User: The target is small ribosomal subunit protein bS20, from the Bacteroidota/Chlorobiota group.

Target sequence: MANHKATKKDVRQASKRREANRYYGKTTRNAIRDQKALTDEAAYDEKLPLTISMIDKLAKRGVIHKNKAANLKSKLARKTSLKTA

Starting antibody Fv, numbered sequentially along each chain: VH: EVQLLESGGGLVQPGGSLRLSCAASGFNIDDYSMSWVRQAPGKGLEWVSSISSGDGSIYYADSVKGRFTISRDNSKNTLYLQMNSLRAEDTAVYYCARHVHLIGGGGPAMGVWGQGTTVTVSS VL: QAVLTQPASLSASPGASASLTCTLRSGNKGVMMIIYWYQQKPGSPPQYLLRYLSDSIKQQGSGVPSRFSGSKDASANAGILLISGLQSEDEADYYCMITQGGARVFGGGTKLTVL

Backbone model:
């Protein structure tokens, strides 16, 4: 019975964490989509740090792997890299 | 060789008008975001206006809104700044600047600068 | 509107390092801002040096030596331009810039003297 000592409180807390992670995942995917759609350079520059912060928080929460977070950030930051030649 | 050459500066009375030109060579002006930046004697840099290569958005500093108009003529490869209702505080060297070219289009950093043209507004 | 504050002057010795600060006005989070840096030598137009948001999101301007670098001081709400191995040609005015609402906002500039 030791492993069956989960309380009603533990179940409620796990459910709330799962719901919150689903919400943050969707919200972050929406923010990434919106960031990619920006065509004005000043708007892109202003929003990019906010979108990066959302991605980092997903990785910190364990919603996505750190490698996926790095790839997402790299793709968004590539729009602000200097073109060769 | 990429070059920007400003012209059209001079002495003008308060309330007067000037049109500054920035002739571009070595690149097509419509491919890059462009800015005007001014510097009063002995003072720092002040951004005046930009035109974006992306969606063509135009921005002005609050100090010049309603008085200055940025435009470009792609057939002449030239950027303009029409300055109306000039004031003493508009006295400065005016620089034309080409923004850096990023993978996603234009960027806010100003990578190539002209030598400037001097505007003096005094009675 | 955001106001950028830079010290008017700074002196440092050849071979040393200089840290040039760009402090954002209260109400703006510097860690959330991409900060652009420019150098201007006497009698010349400015030159773009670099931009910095974080170590993973930064960019050196074309031809700019690696001894120029950016960083942040979150506790001071400031961006930092670090110049290491100072050379006499680094004597110049240095400006920070941000974008906000489509506007470009420059700091007041710092005159760096290399003695």
């Amino acid at each position: 019975m030791a492993n069956h000592k989960a309380t009603k409180k533990d179940v409620r807390q796990a459910s709330k964490r799962r719901e919150a992670n689903r919400y943050y995942g969707k919200t972050t995917r929406n923010a990434i989509r919106d960031q990619k759609a920006l065509t004005d350079e000043a708007a892109y520059d202003e929003k990019l740090p906010l979108t990066i912060s959302m991605i980092d928080k997903l990785a910190k929460r364990g919603v996505i792997h750190k490698n996926k977070a790095a790839n997402l950030k790299s793709k968004l930051a590539r729009k602000t890299s200097l073109k060769t030649a | 060789e990429v070059q920007l050459l400003e012209s059209g500066g001079g002495l003008v009375q308060p309330g007067g008008s000037l049109r500054l030109s920035c002739a571009a060579s070595g690149f097509n002006i419509d491919d890059y975001s462009m800015s005007w930046v001014r510097q009063a004697p002995g003072k720092g840099l002040e951004w005046v206006s930009s035109i974006s290569s992306g969606d063509g958005s135009i921005y002005y500093a609050d100090s010049v809104k309603g008085r200055f108009t940025i435009s470009r003529d792609n057939s002449k490869n030239t950027l303009y700044l029409q300055m109306n209702s000039l004031r003493a505080e508009d006295t400065a060297v005016y620089y034309c600047a080409r923004h850096v070219h990023l993978i996603g289009g234009g960027g806010p950093a100003m990578g190539v600068w002209g030598q400037g043209t001097t505007v003096t507004v005094s009675s | 509107q955001a106001v950028l504050t830079q010290p008017a002057s700074l002196s440092a010795s050849p071979g040393a390092s200089a840290s040039l600060t760009c402090t954002l006005r209260s109400g703006n989070k510097g860690v959330m801002m991409i900060i652009y840096w420019y150098q201007q030598k006497p009698g010349s137009p400015p030159q773009y040096l670099l931009r910095y948001l974080s170590d993973s999101i930064k960019q050196q301007g074309s031809g700019v030596p690696s001894r120029f670098s950016g960083s942040k001081d979150a506790s001071a709400n400031a961006g930092i331009l670090l110049i290491s191995g100072l050379q006499s040609e680094d004597e110049a005015d240095y400006y920070c810039m941000i974008t906000q609402g489509g506007a470009r906002v420059f700091g007041g500039g710092t005159k760096l003297t290399v003695l």

Nothing here is measured in a lab: every structure and outcome is a computed prediction.

For the first trial, classify the effect of VL T99R on affinity: enhancing, neutral or detrimental?

Reply: Strongly detrimental, by prediction. In CDR-L3, VL T99 hydrogen-bonds to target D45. Arginine might seem a natural partner for an aspartate, but the variant has no reliable binding pose, suggesting that the long side chain does not fit.

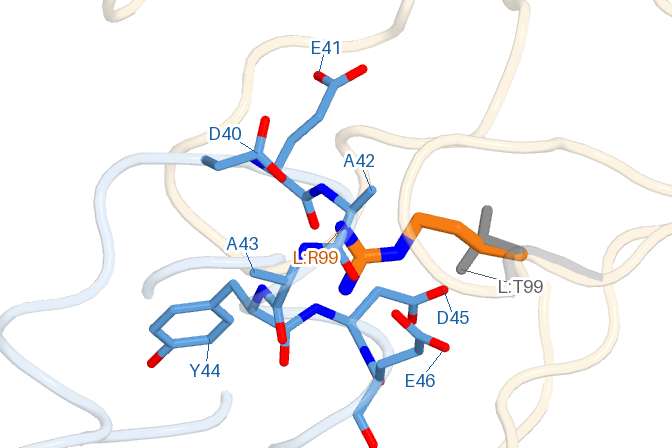
VL T99R is overlaid on the earlier pose near target D40 to E46, with the old side chain gray, the new one orange and target residues blue. Each close-up shows one of several predicted models, with close polar atoms joined by dashes; some don't hold up in repeat predictions, and the text doesn't count them.

User: True or false: VH H101E would boost affinity for the target.

Reply: False; predicted affinity stays level. This CDR-H3 residue keeps its backbone hydrogen bond and packing with target K83, and glutamate adds a salt bridge to that lysine. The cost of shedding water may offset the new attraction. The substitution is not kept.

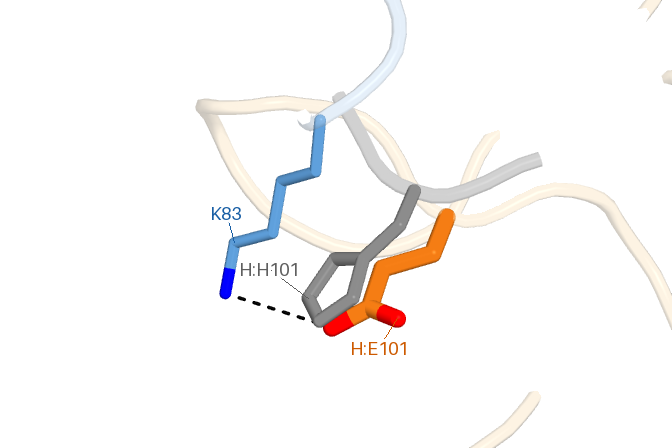
VH H101E is shown beside target K83.

User: Is the VH S33H variant predicted to bind more strongly?

Reply: No, it is predicted to bind far more weakly. The CDR-H1 serine offers a hydrogen bond to target E41, and with histidine the binder cannot be placed confidently. The ring probably crowds a spot suited to a small hydroxyl.

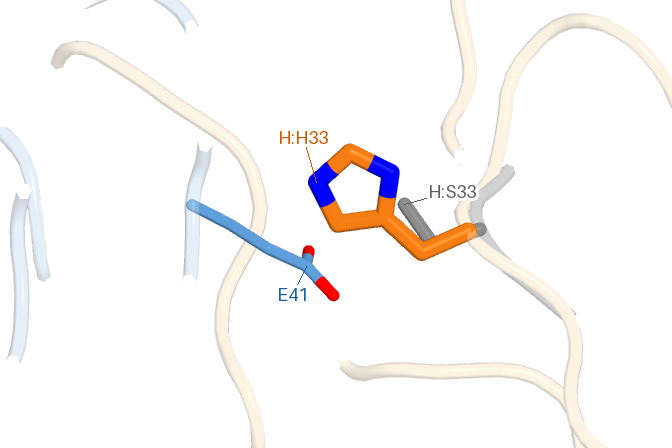
VH S33H is overlaid on the earlier pose beside target E41.

User: How would you classify VL R51E: enhancing, neutral or detrimental?

Reply: Detrimental, with a large predicted loss. This framework arginine rests against target T80 and hydrogen-bonds to both its side chain and its backbone. Glutamate is shorter and cannot donate those bonds, which may explain why no convincing complex emerges.

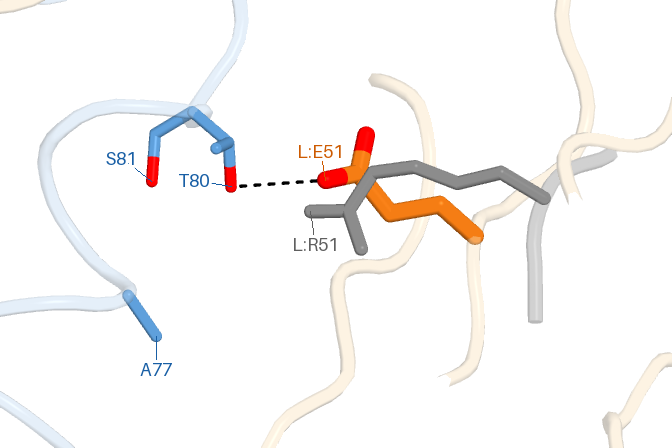
VL R51E is shown with target A77, T80 and S81.

User: True or false: VH G107E would raise affinity.

Reply: False; computed affinity goes down. The backbone of this CDR-H3 glycine hydrogen-bonds to target E41, and the variant's pose is uncertain. Glutamate may be repelled by target E41 and D45, or may restrict a loop that needs glycine's flexibility.

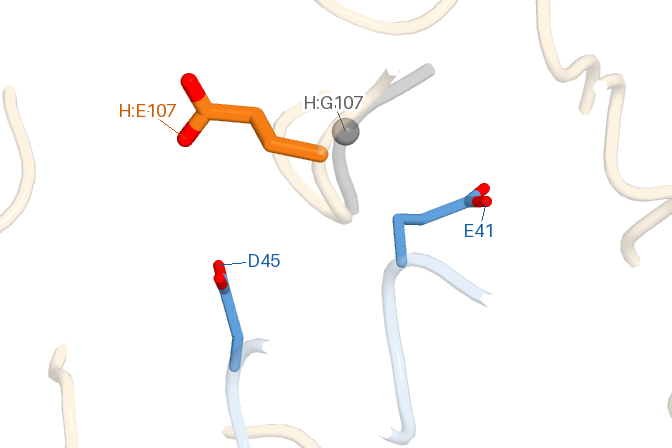
VH G107E is shown with target E41 and D45.

User: Is VH P108K expected to bind more tightly?

Reply: No, weaker binding is expected. The CDR-H3 proline lies against target D45. Lysine offers a complementary charge, yet gives no dependable pose, so the ring's compact shape or its hold on the loop may matter more.

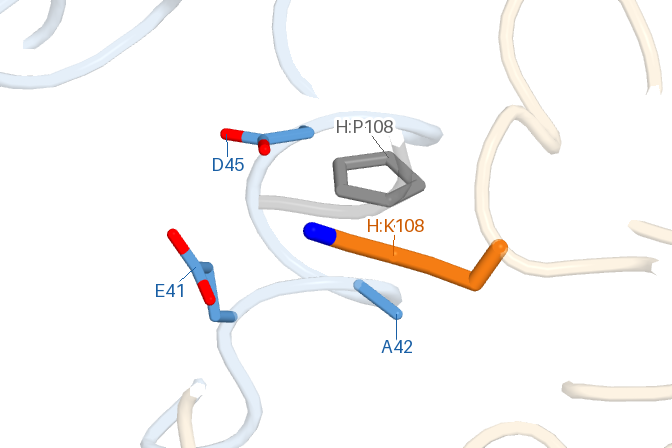
VH P108K is shown with target E41, A42 and D45.

User: Is VH I103T enhancing, neutral or detrimental?

Reply: Enhancing, by prediction, and this variant becomes the working design. The CDR-H3 isoleucine packs against target R78 and S81 and shares a backbone hydrogen bond with S81, whereas threonine only grazes R78 and K79. The binder shifts, and VH D55 gains a backbone bond with target T39. Meanwhile VH V100 and L102 lose their packing on target L82 and S81, respectively, and VH H101 loses its backbone bond to target K83. The benefit may come from repositioning more than from threonine's own contacts.

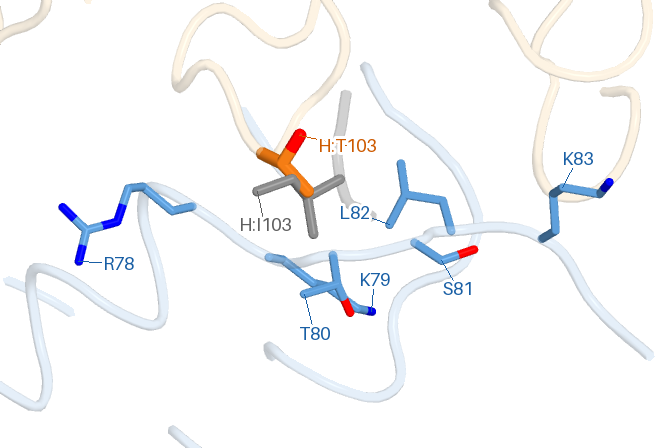
VH I103T is shown along target R78 to K83.

User: True or false: adding VL G102Y would boost affinity.

Reply: False; predicted affinity falls sharply. This CDR-L3 glycine just brushes target A42 and E46. With tyrosine there is no trustworthy pose, perhaps because the loop passes too close to the helix to accommodate a large side chain.

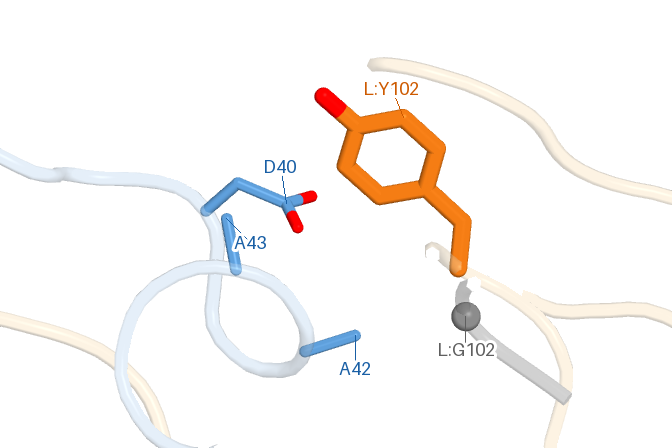
VL G102Y is shown with target D40, A42 and A43.

User: Is VL I34R predicted to bind more strongly?

Reply: No, the prediction is much weaker binding. In the working design, this CDR-L1 isoleucine sits against target P49. Arginine replaces a compact nonpolar contact with a long, charged group, a likely reason the binder finds no clear placement.

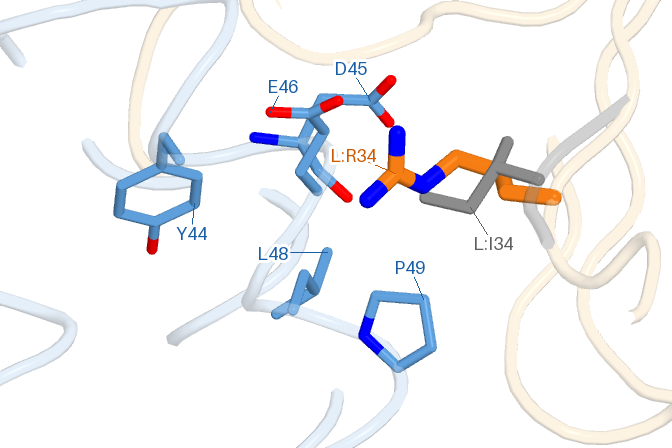
VL I34R is overlaid on the earlier pose near target D45, L48 and P49.

User: Classify VH P108G: enhancing, neutral or detrimental?

Reply: Detrimental, as modelled. Proline's packing against target D45 gives way to a backbone hydrogen bond, and the binder moves. VH L102 now meets target E41 and Y44, and VL R51 forms a salt bridge with target D45, but VH D55 loses its bonds and packing with target T39. Since lysine also fares worse, proline's shape and rigidity seem useful here.

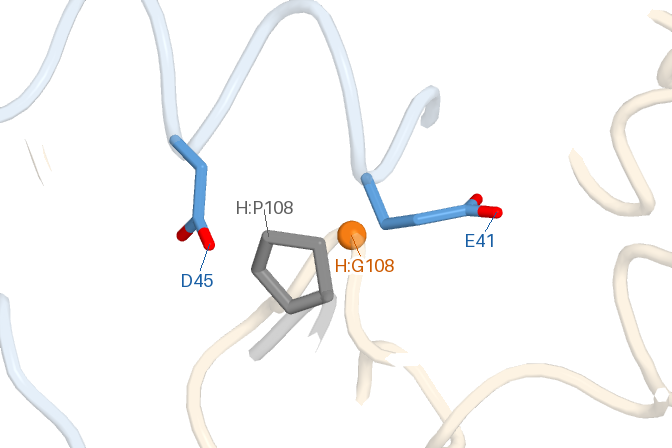
VH P108G is shown with target E41 and D45.

User: True or false: VH H99R would increase affinity.

Reply: True, predicted affinity goes up, and the substitution joins VH I103T in the working design. The CDR-H3 histidine both hydrogen-bonds to and packs against target E41; arginine keeps only the packing. However, VH S52 and S53 gain hydrogen bonds to that glutamate, and VH P108 gains contact with target A42. These gains may outweigh the loss of VH D55 packing on target D40, and of VL Y36 packing and the VL T99 hydrogen bond at target D45.

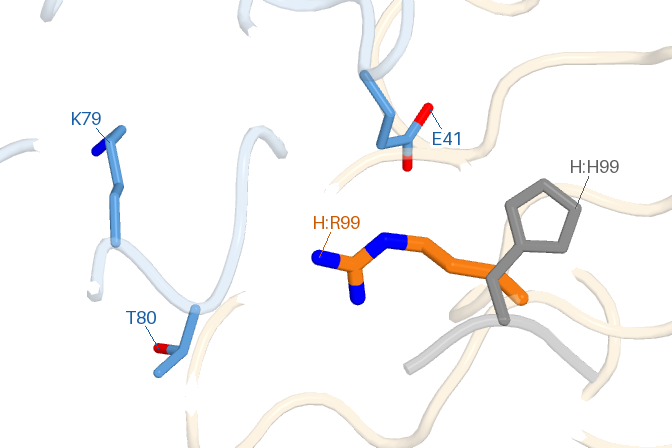
VH H99R is shown with target E41, K79 and T80.

User: Is VL R51L expected to strengthen binding?

Reply: No, it is expected to weaken it greatly. VL R51 now makes a salt bridge with target D45 and a hydrogen bond to the backbone of target A77. Leucine can make neither, and the pose becomes unreliable. Together with the glutamate result, this suggests a need for arginine's reach and hydrogen-bond donors.

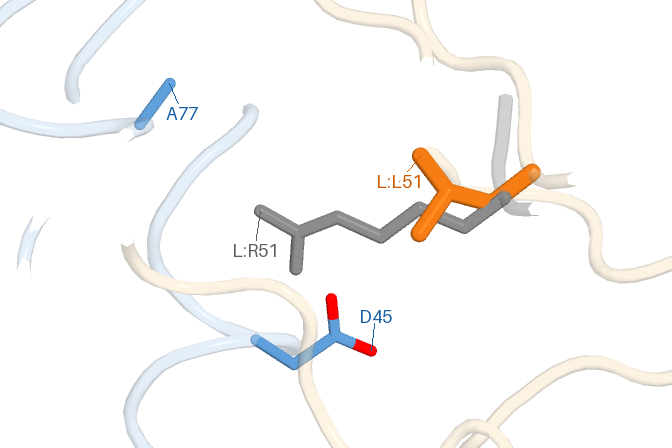
VL R51L is shown with target D45 and A77.

User: Would you call VL Y36W enhancing, neutral or detrimental?

Reply: Enhancing, as computed, so it is carried into the working design. At this CDR-L1 position, tryptophan preserves tyrosine's hydrogen bond to target D45 and adds packing there, plausibly through its broader ring. VH S33 and S53 gain backbone hydrogen bonds to target E41, which VH S33 also packs against. In exchange, VL R51 loses its salt bridge with target D45, and VL T99 and Q100 lose hydrogen bonds to target E46.

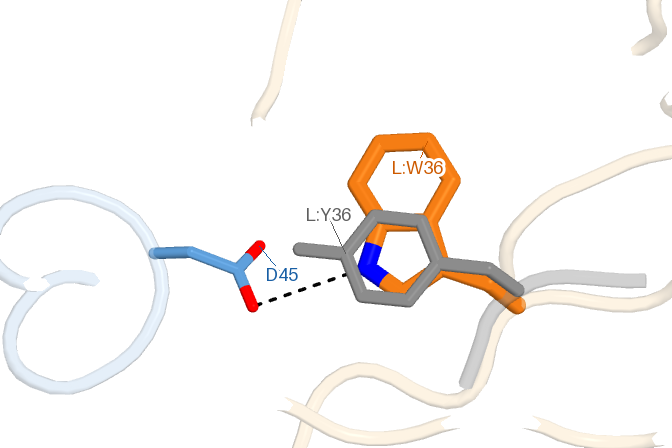
VL Y36W is shown beside target D45.

User: True or false: VL I34K would improve affinity.

Reply: False; modelled affinity drops steeply. VL I34 now nestles against target D45, L48 and P49, and lysine leaves no credible pose. As with arginine, a positive charge appears to be a poor replacement for nonpolar packing, even beside an aspartate.

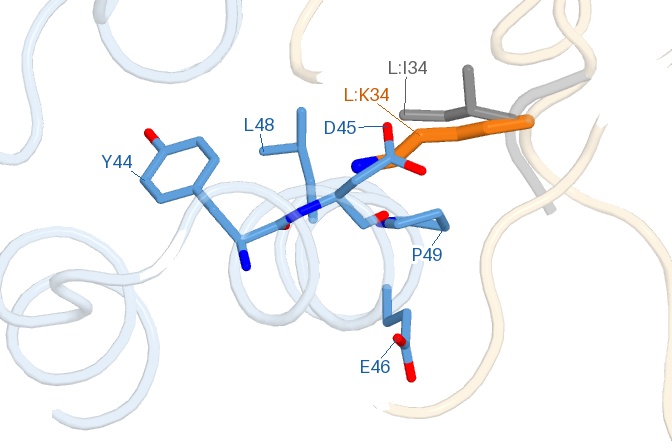
VL I34K is overlaid on the earlier pose near target D45, L48 and P49.

User: Is VL S56G predicted to bind more strongly?

Reply: No, predicted binding is comparable, and the working design keeps serine. This CDR-L2 residue hydrogen-bonds to target K73, while glycine makes no consistent contact. That bond apparently contributes little.

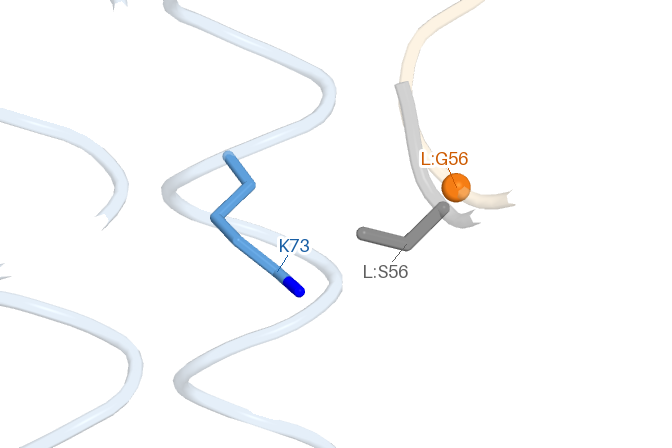
VL S56G is shown beside target K73.

User: Classify VH S33R: enhancing, neutral or detrimental?

Reply: Severely detrimental, by prediction. VH S33 packs against target E41 and bonds to it through the backbone. Arginine, like histidine, leaves the binder's placement unresolved, which points to limited room despite the favorable charge.

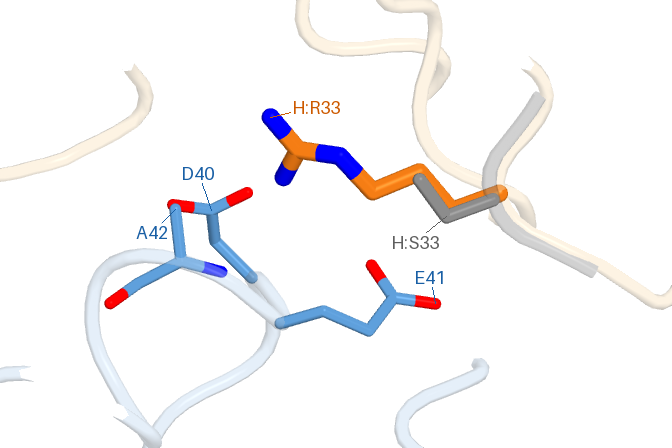
VH S33R is overlaid on the earlier pose near target D40, E41 and A42.

User: True or false: VH H101S would boost affinity.

Reply: False; expected affinity goes down. VH H101 now leans on target T80, and serine has no lasting contact, probably because it is too short. The longer glutamate is tolerated in the starting design, although there it faces target K83.

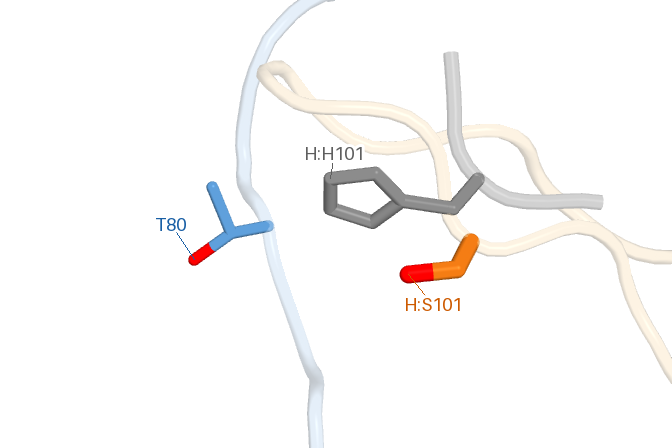
VH H101S is shown beside target T80.

User: Is VL G102Q predicted to bind more tightly?

Reply: No, it is predicted to bind far more weakly. Glycine's backbone hydrogen bond to target E46 disappears, and glutamine only skims target D40, A42 and A43. VH L102 gains packing on target T80, but backbone bonds are lost from VH S33 and S53 to target E41 and from VH D55 to target T39. As with tyrosine, added bulk seems to disturb a close fit.

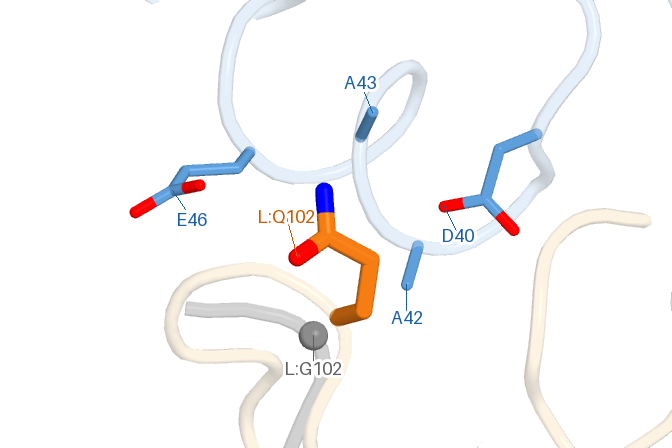
VL G102Q is shown with target D40, A42, A43 and E46.

User: Which design ranks best overall?

Reply: The one carrying VH H99R/I103T and VL Y36W. It is predicted to bind far better than the start, with moderate confidence in the modelled interface.

Its sequence: VH: EVQLLESGGGLVQPGGSLRLSCAASGFNIDDYSMSWVRQAPGKGLEWVSSISSGDGSIYYADSVKGRFTISRDNSKNTLYLQMNSLRAEDTAVYYCARRVHLTGGGGPAMGVWGQGTTVTVSS VL: QAVLTQPASLSASPGASASLTCTLRSGNKGVMMIIWWYQQKPGSPPQYLLRYLSDSIKQQGSGVPSRFSGSKDASANAGILLISGLQSEDEADYYCMITQGGARVFGGGTKLTVL

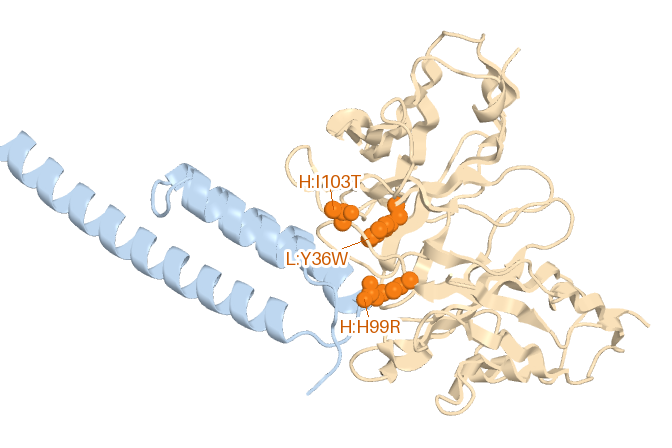
The whole final complex shows the target in pale blue, the binder in pale orange, and VH H99R/I103T and VL Y36W as orange spheres.

User: What does this target want from a binder?

Reply: The predictions favor closely fitted hydrogen bonds around its acidic patch. Target E41 is held by small serines at VH 33 and 53 and by VH R99, which forms a salt bridge with it in the final design. Target D45 takes hydrogen bonds from the broad VL W36 and the compact VL T99, with VH P108 packed alongside. Target E46 meets the backbones of VL G101 and G102, while VH D55 and Y59 bond to target T39 and D40.

Next to that patch, the nonpolar VL M32, I34, L53 and I57 cover the surface around target P49 and I52. Toward the target's C-terminus, the predictions favor arginine at VL 51 to reach the backbone of target A77, histidine over serine at VH 101 against target T80, and threonine over isoleucine at VH 103.

They disfavor bulk at VH 33, VL 99 and VL 102, positive charge at VL 34, glutamate at VH 107, and replacing VH P108 or VL R51. Opposite charge alone is a poor guide: of the arginines and lysines introduced near the acidic patch, only VH H99R improves predicted binding.